# Side chain replacements in a minibinder for a STAS/SEC14 domain protein

The target is a STAS/SEC14 domain-containing protein from Cytophagales, and the sequence used may be a single domain of it. Its site spans helices and loops, mixing nonpolar side chains with glutamates and an arginine.

Target sequence: MQKIFENEFVHTYFDVNTKMAKNIWKEQSQELTEAQFKDILIQLQSAIFSHPATTLLLDVRLFKFVIEPEVQEWVSAYVMVNYTKNGITKIASILPSSIFERVSLQQTIDENITERALQRAHFDDEDQAKAWLLA

Starting minibinder, 91 residues: GPKYTVKVERVSENSVLVKIFRDGVLVNSKERKVEPEYVDPVIPRLEKLFSLGDIENVEVKDDRFVVYYKDGEILLIYVRTSGKVFIVYKQ

The two are predicted to dock like this:
């Protein structure tokens, strides 16, 4: 995989063979401000969109930043829309095993109308996440 | 150890009360404003979210509930006036 973006908080990679982009968030993300988080997402998206990526793997096992509702809405309305507009069809997240089961259960509670252009899934294992992205 | 439970009830046409019990005794509560059409739908959703695991403690903040589970995990729950509920898993 080629590293296409990096800073103190996140490294982004692209694999030309699978057309998969990968974000690996770091524990230093605990120190982010909302403004920094938004700027970083814009920057790493720009890097991803300069490559022919079709899937995205988000490694959030060390991600410590608390995304408050206003930023969650911005992510949904802007960041996710940009992924769809730029050819991303699947996004997989790798969660710590400790929260994976609770997240899975919570999603059965939060039945909402979801967009069909972009598929999302959560995993606690990287190989399973990659397999799902490549299916 | 102590058992925490959370109940949510309507207290007006535009608000719900989140009640936190420890071993059946009310130890905290917080009123949340919610637009009238969402008061009834938000109640069962909140009760299910609070029951995602065994609760060690619940902190009440101005804009959120902080749920400490006995396994060490922390869940933040925000309730908007639109009835929209936001969840954060704090790692």
């Amino acid at each position: 995989m080629q590293k296409i973006f990096e800073n103190e908080f996140v490294h982004t990679y692209f694999d030309v063979n699978t057309k998969m982009a990968k974000n690996i968030w770091k524990e230093q993300s605990q120190e982010l401000t909302e403004a920094q988080f938004k700027d970083i997402l814009i920057q790493l998206q720009s890097a991803i969109f300069s490559h022919p990526a079709t899937t995205l793997l988000l490694d959030v096992r060390l991600f410590k930043f608390v995304i408050e509702p206003e930023v969650q809405e911005w992510v949904s309305a802007y960041v996710m829309v940009n992924y769809t507009k730029n050819g991303i069809t699947k996004i997989a997240s790798i969660l710590p095993s400790s929260i994976f089961e609770r997240v899975s259960l919570q999603q059965t509670i939060d039945e909402n109308i979801t967009e069909r252009a972009l598929q999302r899934a959560h995993f606690d294992d990287e190989d399973q996440a990659k397999a799902w992205l490549l299916a | 150890g102590p058992k925490y439970t959370v109940k949510v009830e309507r207290v007006s046409e535009n608000s719900v009360l989140v009640k936190i019990f420890r071993d059946g005794v009310l130890v905290n509560s917080k009123e949340r404003k919610v637009e009238p059409e969402y008061v009834d739908p938000v109640i069962p959703r909140l009760e299910k979210l609070f029951s995602l695991g065994d609760i060690e403690n619940v902190e009440v903040k101005d804009d959120r509930f902080v749920v400490y589970y006995k396994d060490g995990e922390i869940l933040l729950i925000y309730v908007r006036t639109s009835g929209k509920v936001f969840i954060v898993y704090k790692q």

One part of the target site surrounds Val66 and Pro69, with Gln72 and the acidic Glu68, Glu70 and Glu73 nearby. The other runs from Pro96 into a helix carrying Ser98, Ile99, Arg102, Leu105 and Gln106.

All structures and outcomes here are computed predictions, not measurements. Each candidate makes replacements in the baseline, the best binder so far, and is compared with it.

## Arg32 to Ile and Lys48 to Arg

What happens when the binder changes Arg32 to Ile and Lys48 to Arg?

The candidate ranks better, and both replacements enter the baseline. Position 32, on strand 3, has no lasting contact with the target in either form. Position 48, on helix 1, rests against target Ile109 as either lysine or arginine. These contacts do not explain the gain, and neither replacement can be credited alone.

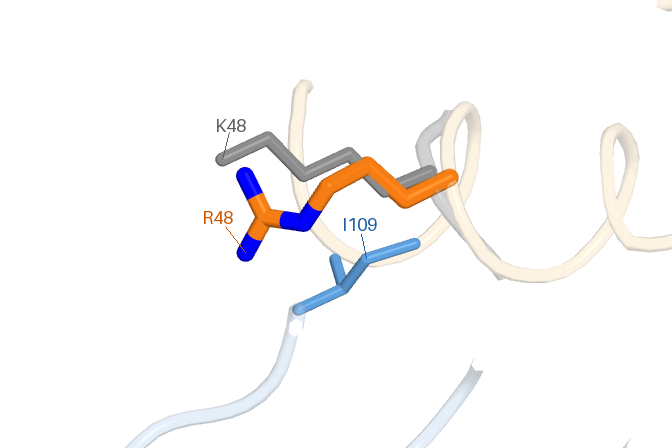
Lys48 to Arg beside target Ile109, with the old side chain gray, the new one orange and the target blue. The close-ups each come from a single predicted structure, whose polar contacts are dashed; the text goes by what most predictions agree on, which may be fewer bonds.

## Leu52 to Phe and Asp71 to Trp

How do two loop replacements, Leu52 to Phe and Asp71 to Trp, fare?

Together they score far below the baseline. Binder Leu52 lies against target Arg102, Leu105 and Gln106, while binder Asp71 forms a salt bridge with that arginine. The candidate cannot be placed reliably, so its contacts are unknown. Added bulk, the missing negative charge or both may be responsible.

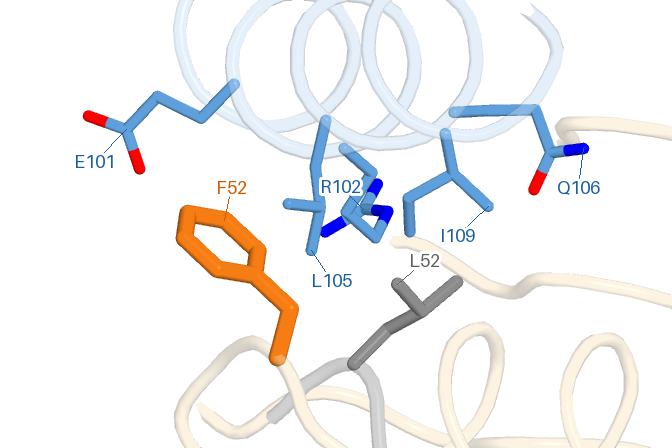
Leu52 to Phe with target Glu101, Arg102, Leu105, Gln106 and Ile109.

## Leu49 to Val and Val88 to Ile

What comes of pairing Leu49 to Val with Val88 to Ile?

Computed binding goes down sharply. In the baseline, Leu49 on helix 1 only grazes target Gln106, and Val88 on strand 7 meets target Val66. No trustworthy arrangement emerges for the candidate. Both replacements stay nonpolar, which suggests a problem of shape, either at the interface or within the binder.

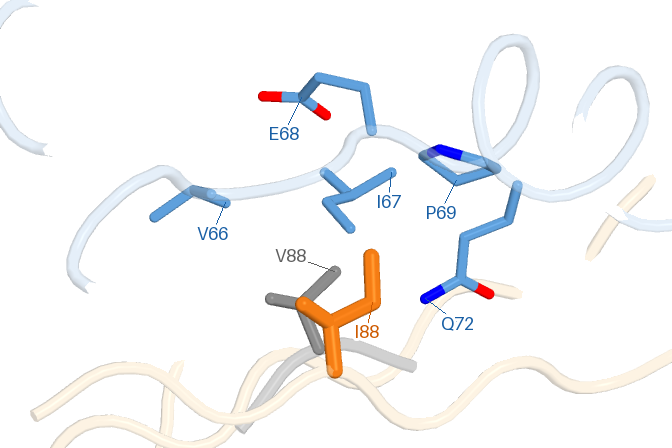
Val88 to Ile with target Val66, Ile67, Glu68, Pro69 and Gln72.

## Arg45 to Tyr and Arg48 to Leu

What do Arg45 to Tyr and Arg48 to Leu do on helix 1?

The pair is predicted to destabilize the complex. Binder Arg45 brushes target Asp110, and the tyrosine only skims Asp110 and Gln106. Leucine at 48 keeps the contact with target Ile109. Since the contacts change little, the cost may lie in removing positive charge near an acidic residue.

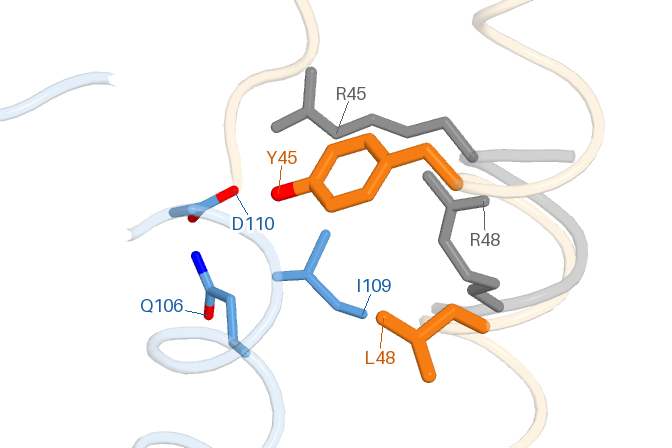
Arg45 to Tyr and Arg48 to Leu with target Gln106, Ile109 and Asp110.

## Val85 to Ile

Does Val85 to Ile, on strand 7, make a difference?

It ranks about level with the baseline and is not kept. Neither side chain steadily engages the target. Elsewhere, binder Gln91 gains a hydrogen bond to the backbone of target Arg61, without evident benefit.

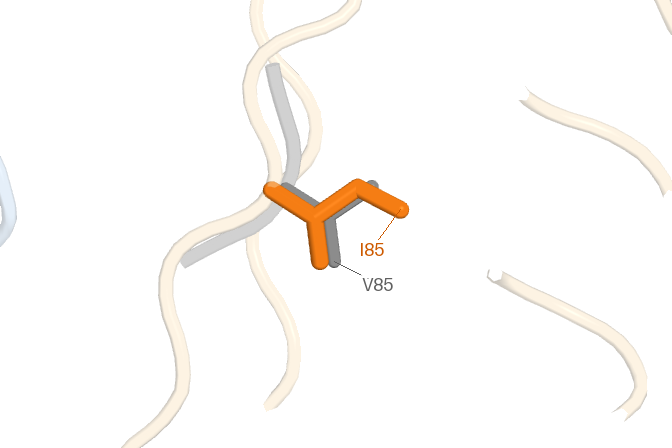
Val85 to Ile, with no target residue close enough to draw.

## Phe86 to Val and Gln91 to Met

Where does a candidate with Phe86 to Val and Gln91 to Met rank?

It ranks far worse. Binder Phe86, on strand 7, sits against target Pro69, Gln72 and Glu73. The binder's terminal Gln91 hydrogen bonds to the target backbone at Val60 and Phe63 and touches Lys64, Pro96 and Ile99. Valine offers less surface than a ring, and methionine lacks glutamine's amide. Either loss could matter, but the new complex is too uncertain to interpret.

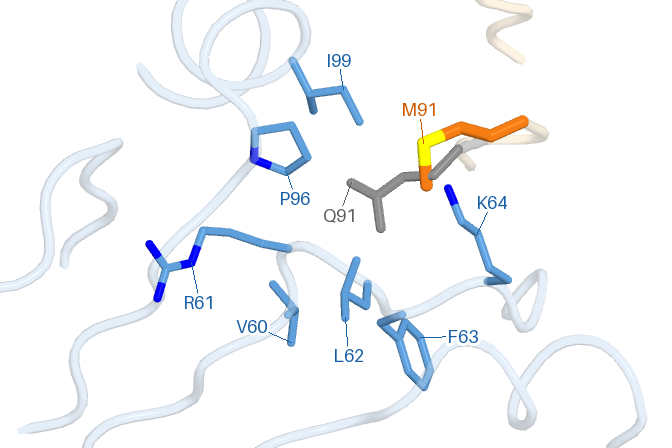
Gln91 to Met with target Val60 through Lys64, Pro96 and Ile99.

## Ser12 to Thr

How does the binder respond to Ser12 to Thr?

Computed binding is essentially unchanged, and the baseline keeps serine. This strand 1 position has no persistent target contact before or after, so the added methyl group probably has nothing to offer the interface.

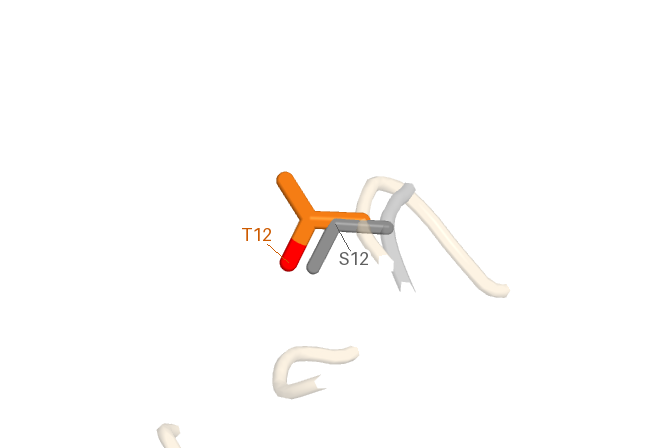
Ser12 to Thr, with no target residue within drawing range.

## Tyr78 to Phe

What is the effect of Tyr78 to Phe on strand 6?

The candidate scores about the same, so tyrosine stays. Both rings lean on target Pro69, suggesting that the hydroxyl contributes little here. Binder Gln91 also picks up a hydrogen bond to the backbone of target Arg61.

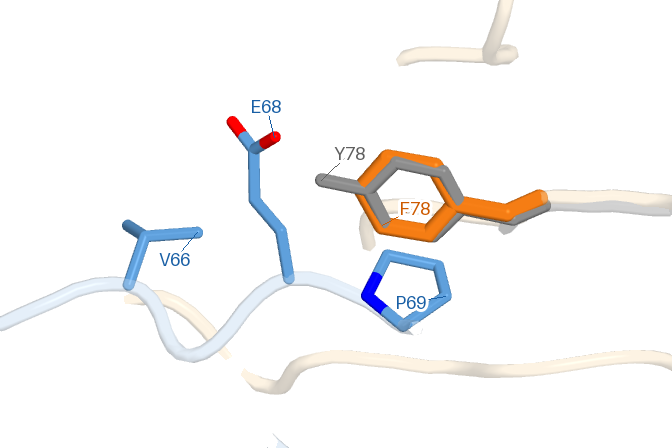
Tyr78 to Phe with target Val66, Glu68 and Pro69.

## Leu52 to His

What follows from Leu52 to His on its own?

It is computed to be strongly unfavorable. Leucine nestles against target Arg102, Leu105 and Gln106, with its backbone hydrogen bonded to Arg102, whereas histidine retains only Leu105. Binder Glu73, Arg80 and Tyr89 also lose their packing with target Ser98, Pro69 and Arg102, respectively, although binder Tyr78 gains a hydrogen bond to target Glu68. A flat, polar ring appears to fit this spot poorly enough to disturb the wider interface.

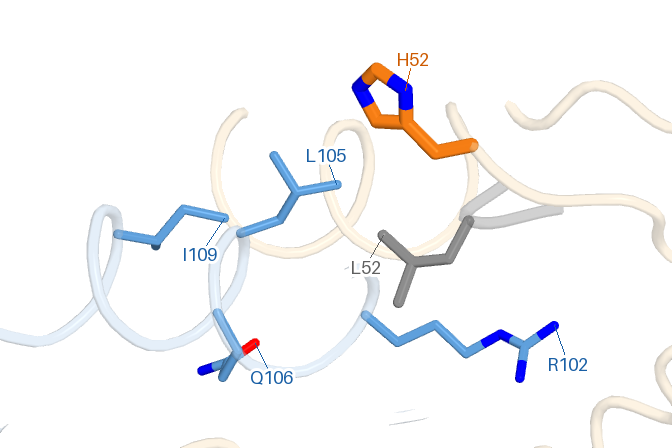
Leu52 to His with target Arg102, Leu105, Gln106 and Ile109.

## Lys90 to Glu

How does the charge reversal Lys90 to Glu compare with the baseline?

Computed binding goes down. Both side chains reach from strand 7 to target Val66, so that contact does not account for the drop. One possibility is that a negative charge is less welcome near the target's group of glutamates.

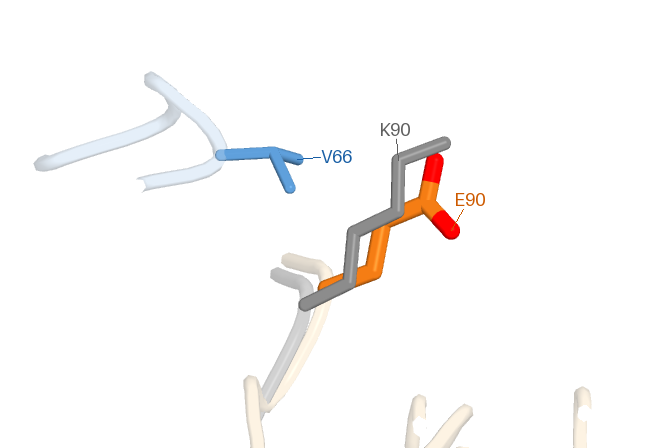
Lys90 to Glu beside target Val66.

## Tyr69 to Met and Gln91 to Ile

What results from combining Tyr69 to Met with Gln91 to Ile?

The combination scores far below the baseline. On strand 5, methionine preserves tyrosine's contact with target Arg102. Isoleucine at 91 still touches target Pro96 and Ile99 but gives up Lys64 and the hydrogen bonds to Val60 and Phe63.

Elsewhere, binder Glu73 loses its hydrogen bond to target Ser98, binder Leu75 meets target Arg102, and binder Arg80 trades target Pro69 for a salt bridge with target Glu73. Lost hydrogen bonding may contribute, though the replacements cannot be judged separately.

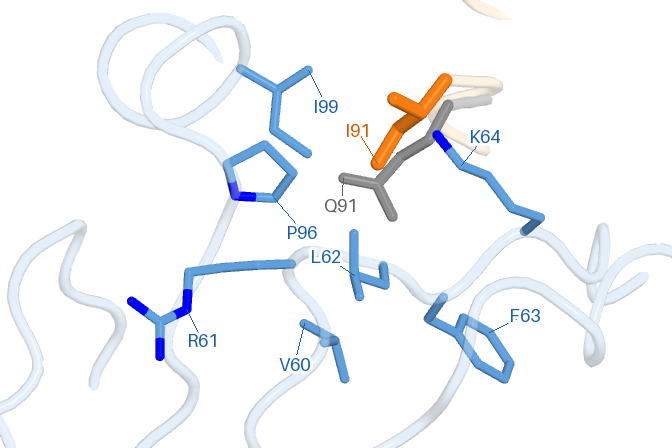
Gln91 to Ile with target Val60 through Lys64, Pro96 and Ile99.

## Glu73 to Asp

What does shortening the binder's Glu73 to Asp do?

It is predicted to stabilize the complex and joins the baseline. On strand 6, aspartate keeps the salt bridge with target Arg102 and the hydrogen bond to Ser98. It now presses against Arg102 instead of Ser98 and no longer bonds to the backbone of target Ile99. The shorter acid may hold its charge more snugly against the arginine. The gain comes even though binder Gln91 lets go of target Val60, Phe63 and Lys64.

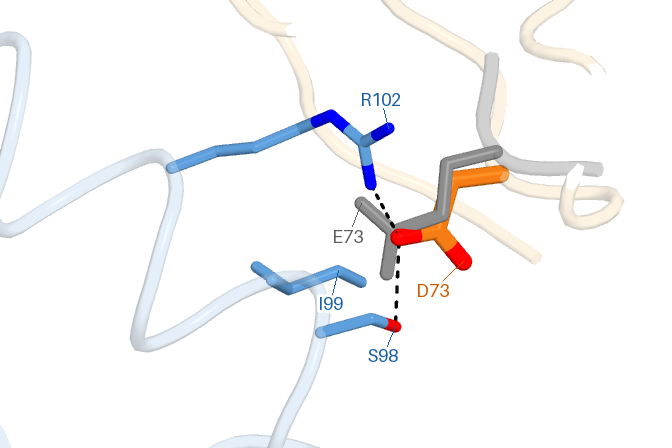
Glu73 to Asp with target Ser98, Ile99 and Arg102.

## Lys90 to Glu and Gln91 to Glu

How do Lys90 to Glu and Gln91 to Glu perform at the binder's tail?

This candidate ranks far worse. In the baseline, Lys90 touches target Val66, while Gln91 lies against target Pro96 and Ile99 and hydrogen bonds to Ser98. The prediction finds no dependable placement for the altered binder. Lys90 to Glu is unfavorable alone in the earlier baseline, and another acid beside nonpolar target residues may add to the cost.

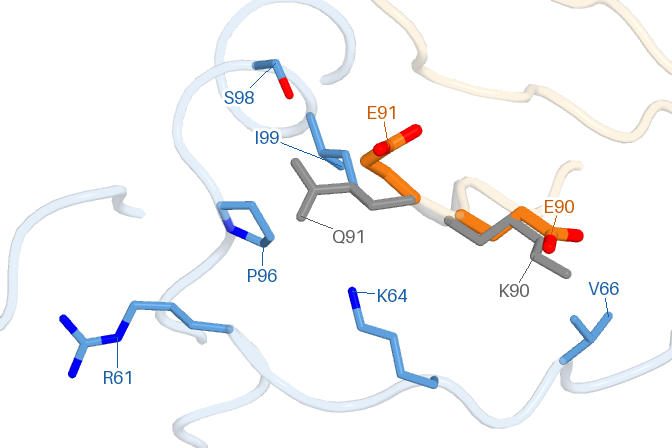
Lys90 to Glu and Gln91 to Glu with target Arg61, Lys64, Val66, Pro96, Ser98 and Ile99.

## Arg48 to Phe and Gln91 to Lys

What if Arg48 to Phe accompanies Gln91 to Lys?

The result scores below the baseline, and the binder sits differently on the target. Binder Arg48 hydrogen bonds to the backbone of target Leu105, whereas phenylalanine meets target Val103. Lysine at 91 keeps none of glutamine's contacts. Losing polar anchors may allow the shift, but which replacement drives it is unresolved.

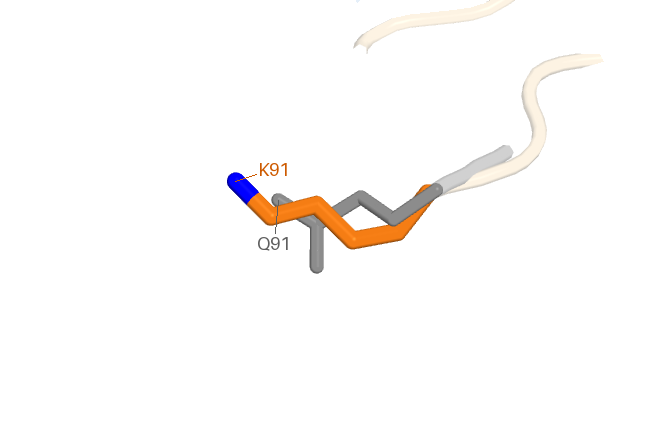
Gln91 to Lys, with the old binder laid onto the new pose and no target residue close enough to draw.

## Phe86 to Leu

How does Phe86 to Leu fare as a single replacement?

Computed binding falls steeply. The phenylalanine ring covers target Pro69, Gln72 and Glu73, and with leucine the binder's position becomes uncertain. Nonpolar character alone seems insufficient. A need for a broad, flat ring would also fit the earlier candidate carrying valine here.

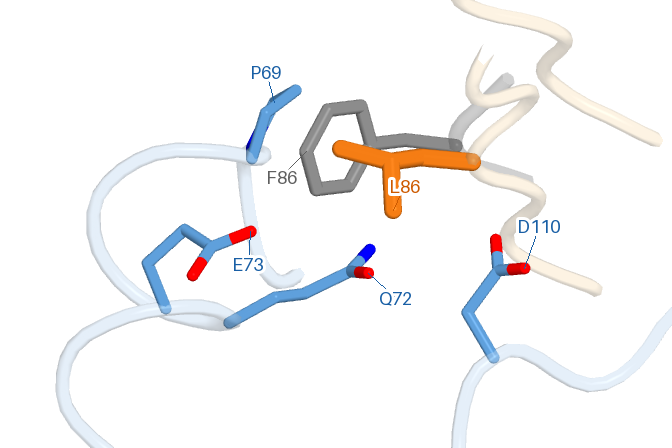
Phe86 to Leu with target Pro69, Gln72, Glu73 and Asp110.

## Arg45 to Asn

Does Arg45 to Asn on helix 1 alter the ranking?

It ranks about the same and is not adopted. Neither residue holds a steady target contact in this setting. Binder Asp63 is no longer close to the like-charged target Glu68, but this brings no clear gain.

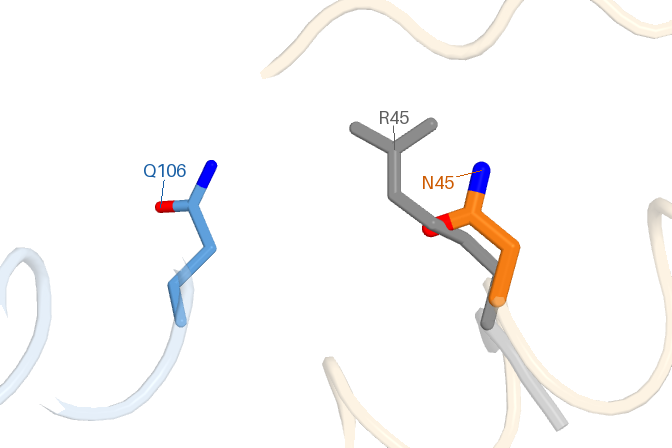
Arg45 to Asn near target Gln106.

## Arg48 to Ser and Asp73 to Trp

What do Arg48 to Ser and Asp73 to Trp produce together?

They are computed to be highly unfavorable. Serine loses arginine's hydrogen bond to the backbone of target Leu105 and just reaches Ile109. Tryptophan spreads over target Pro96, Ser98 and Ile99 and hydrogen bonds to Ser98, but cannot form the salt bridge with Arg102.

Binder Leu52 also loses its backbone bond to that arginine, and binder Leu76 leaves target Val66. A new salt bridge from binder Arg45 to target Asp110 and the separation of binder Asp63 from target Glu68 do not compensate. A poorer hold on Arg102 is a plausible cause, though the serine may share responsibility.

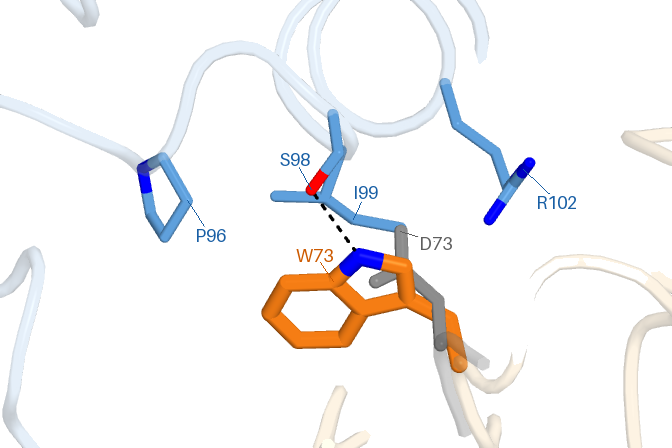
Asp73 to Trp with target Pro96, Ser98, Ile99 and Arg102.

## What this target wants from a binder

The best design carries Arg32 to Ile, Lys48 to Arg and Glu73 to Asp. It ranks far better than the start, and its interface is predicted with confidence.

Final sequence: GPKYTVKVERVSENSVLVKIFRDGVLVNSKEIKVEPEYVDPVIPRLERLFSLGDIENVEVKDDRFVVYYKDGDILLIYVRTSGKVFIVYKQ

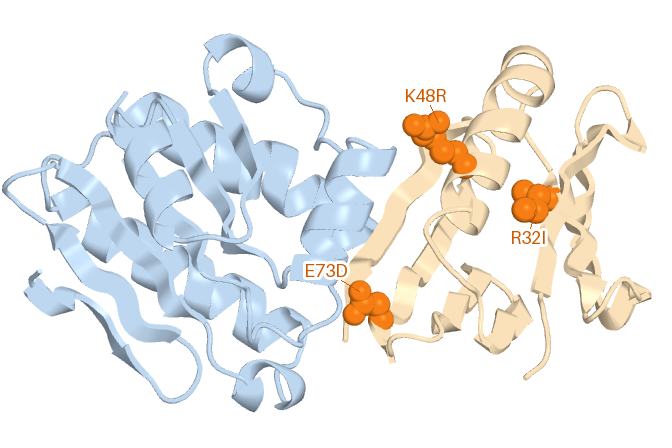
The whole final complex, with the target pale blue, the binder pale orange and side chains that differ from the start as orange spheres.

Around target Arg102, the predictions favor acidic side chains backed by close packing. Binder Asp71 and Asp73 form salt bridges with it, while binder Tyr69 and Tyr89 lie alongside. Single replacements support aspartate over glutamate at binder position 73, and leucine over histidine at 52, against target Leu105 and Gln106.

Around target Pro69, they favor an aromatic ring at binder position 86, while either tyrosine or phenylalanine serves at 78. Binder Leu76, Val88 and Lys90 cover target Val66, and binder Arg64, Arg80 and Lys84 pair with target Glu68, Glu70 and Glu73. The binder's hydrogen-bonding Arg48 and Gln91 also look worth keeping, although that evidence comes only from paired replacements.

The predictions argue against shrinking binder Phe86, putting a ring at 52, making the tail acidic or, less certainly, trading the acids at 71 and 73 for tryptophan. Modest replacements at binder positions without steady target contact, such as 12 and 85, offer little predicted gain.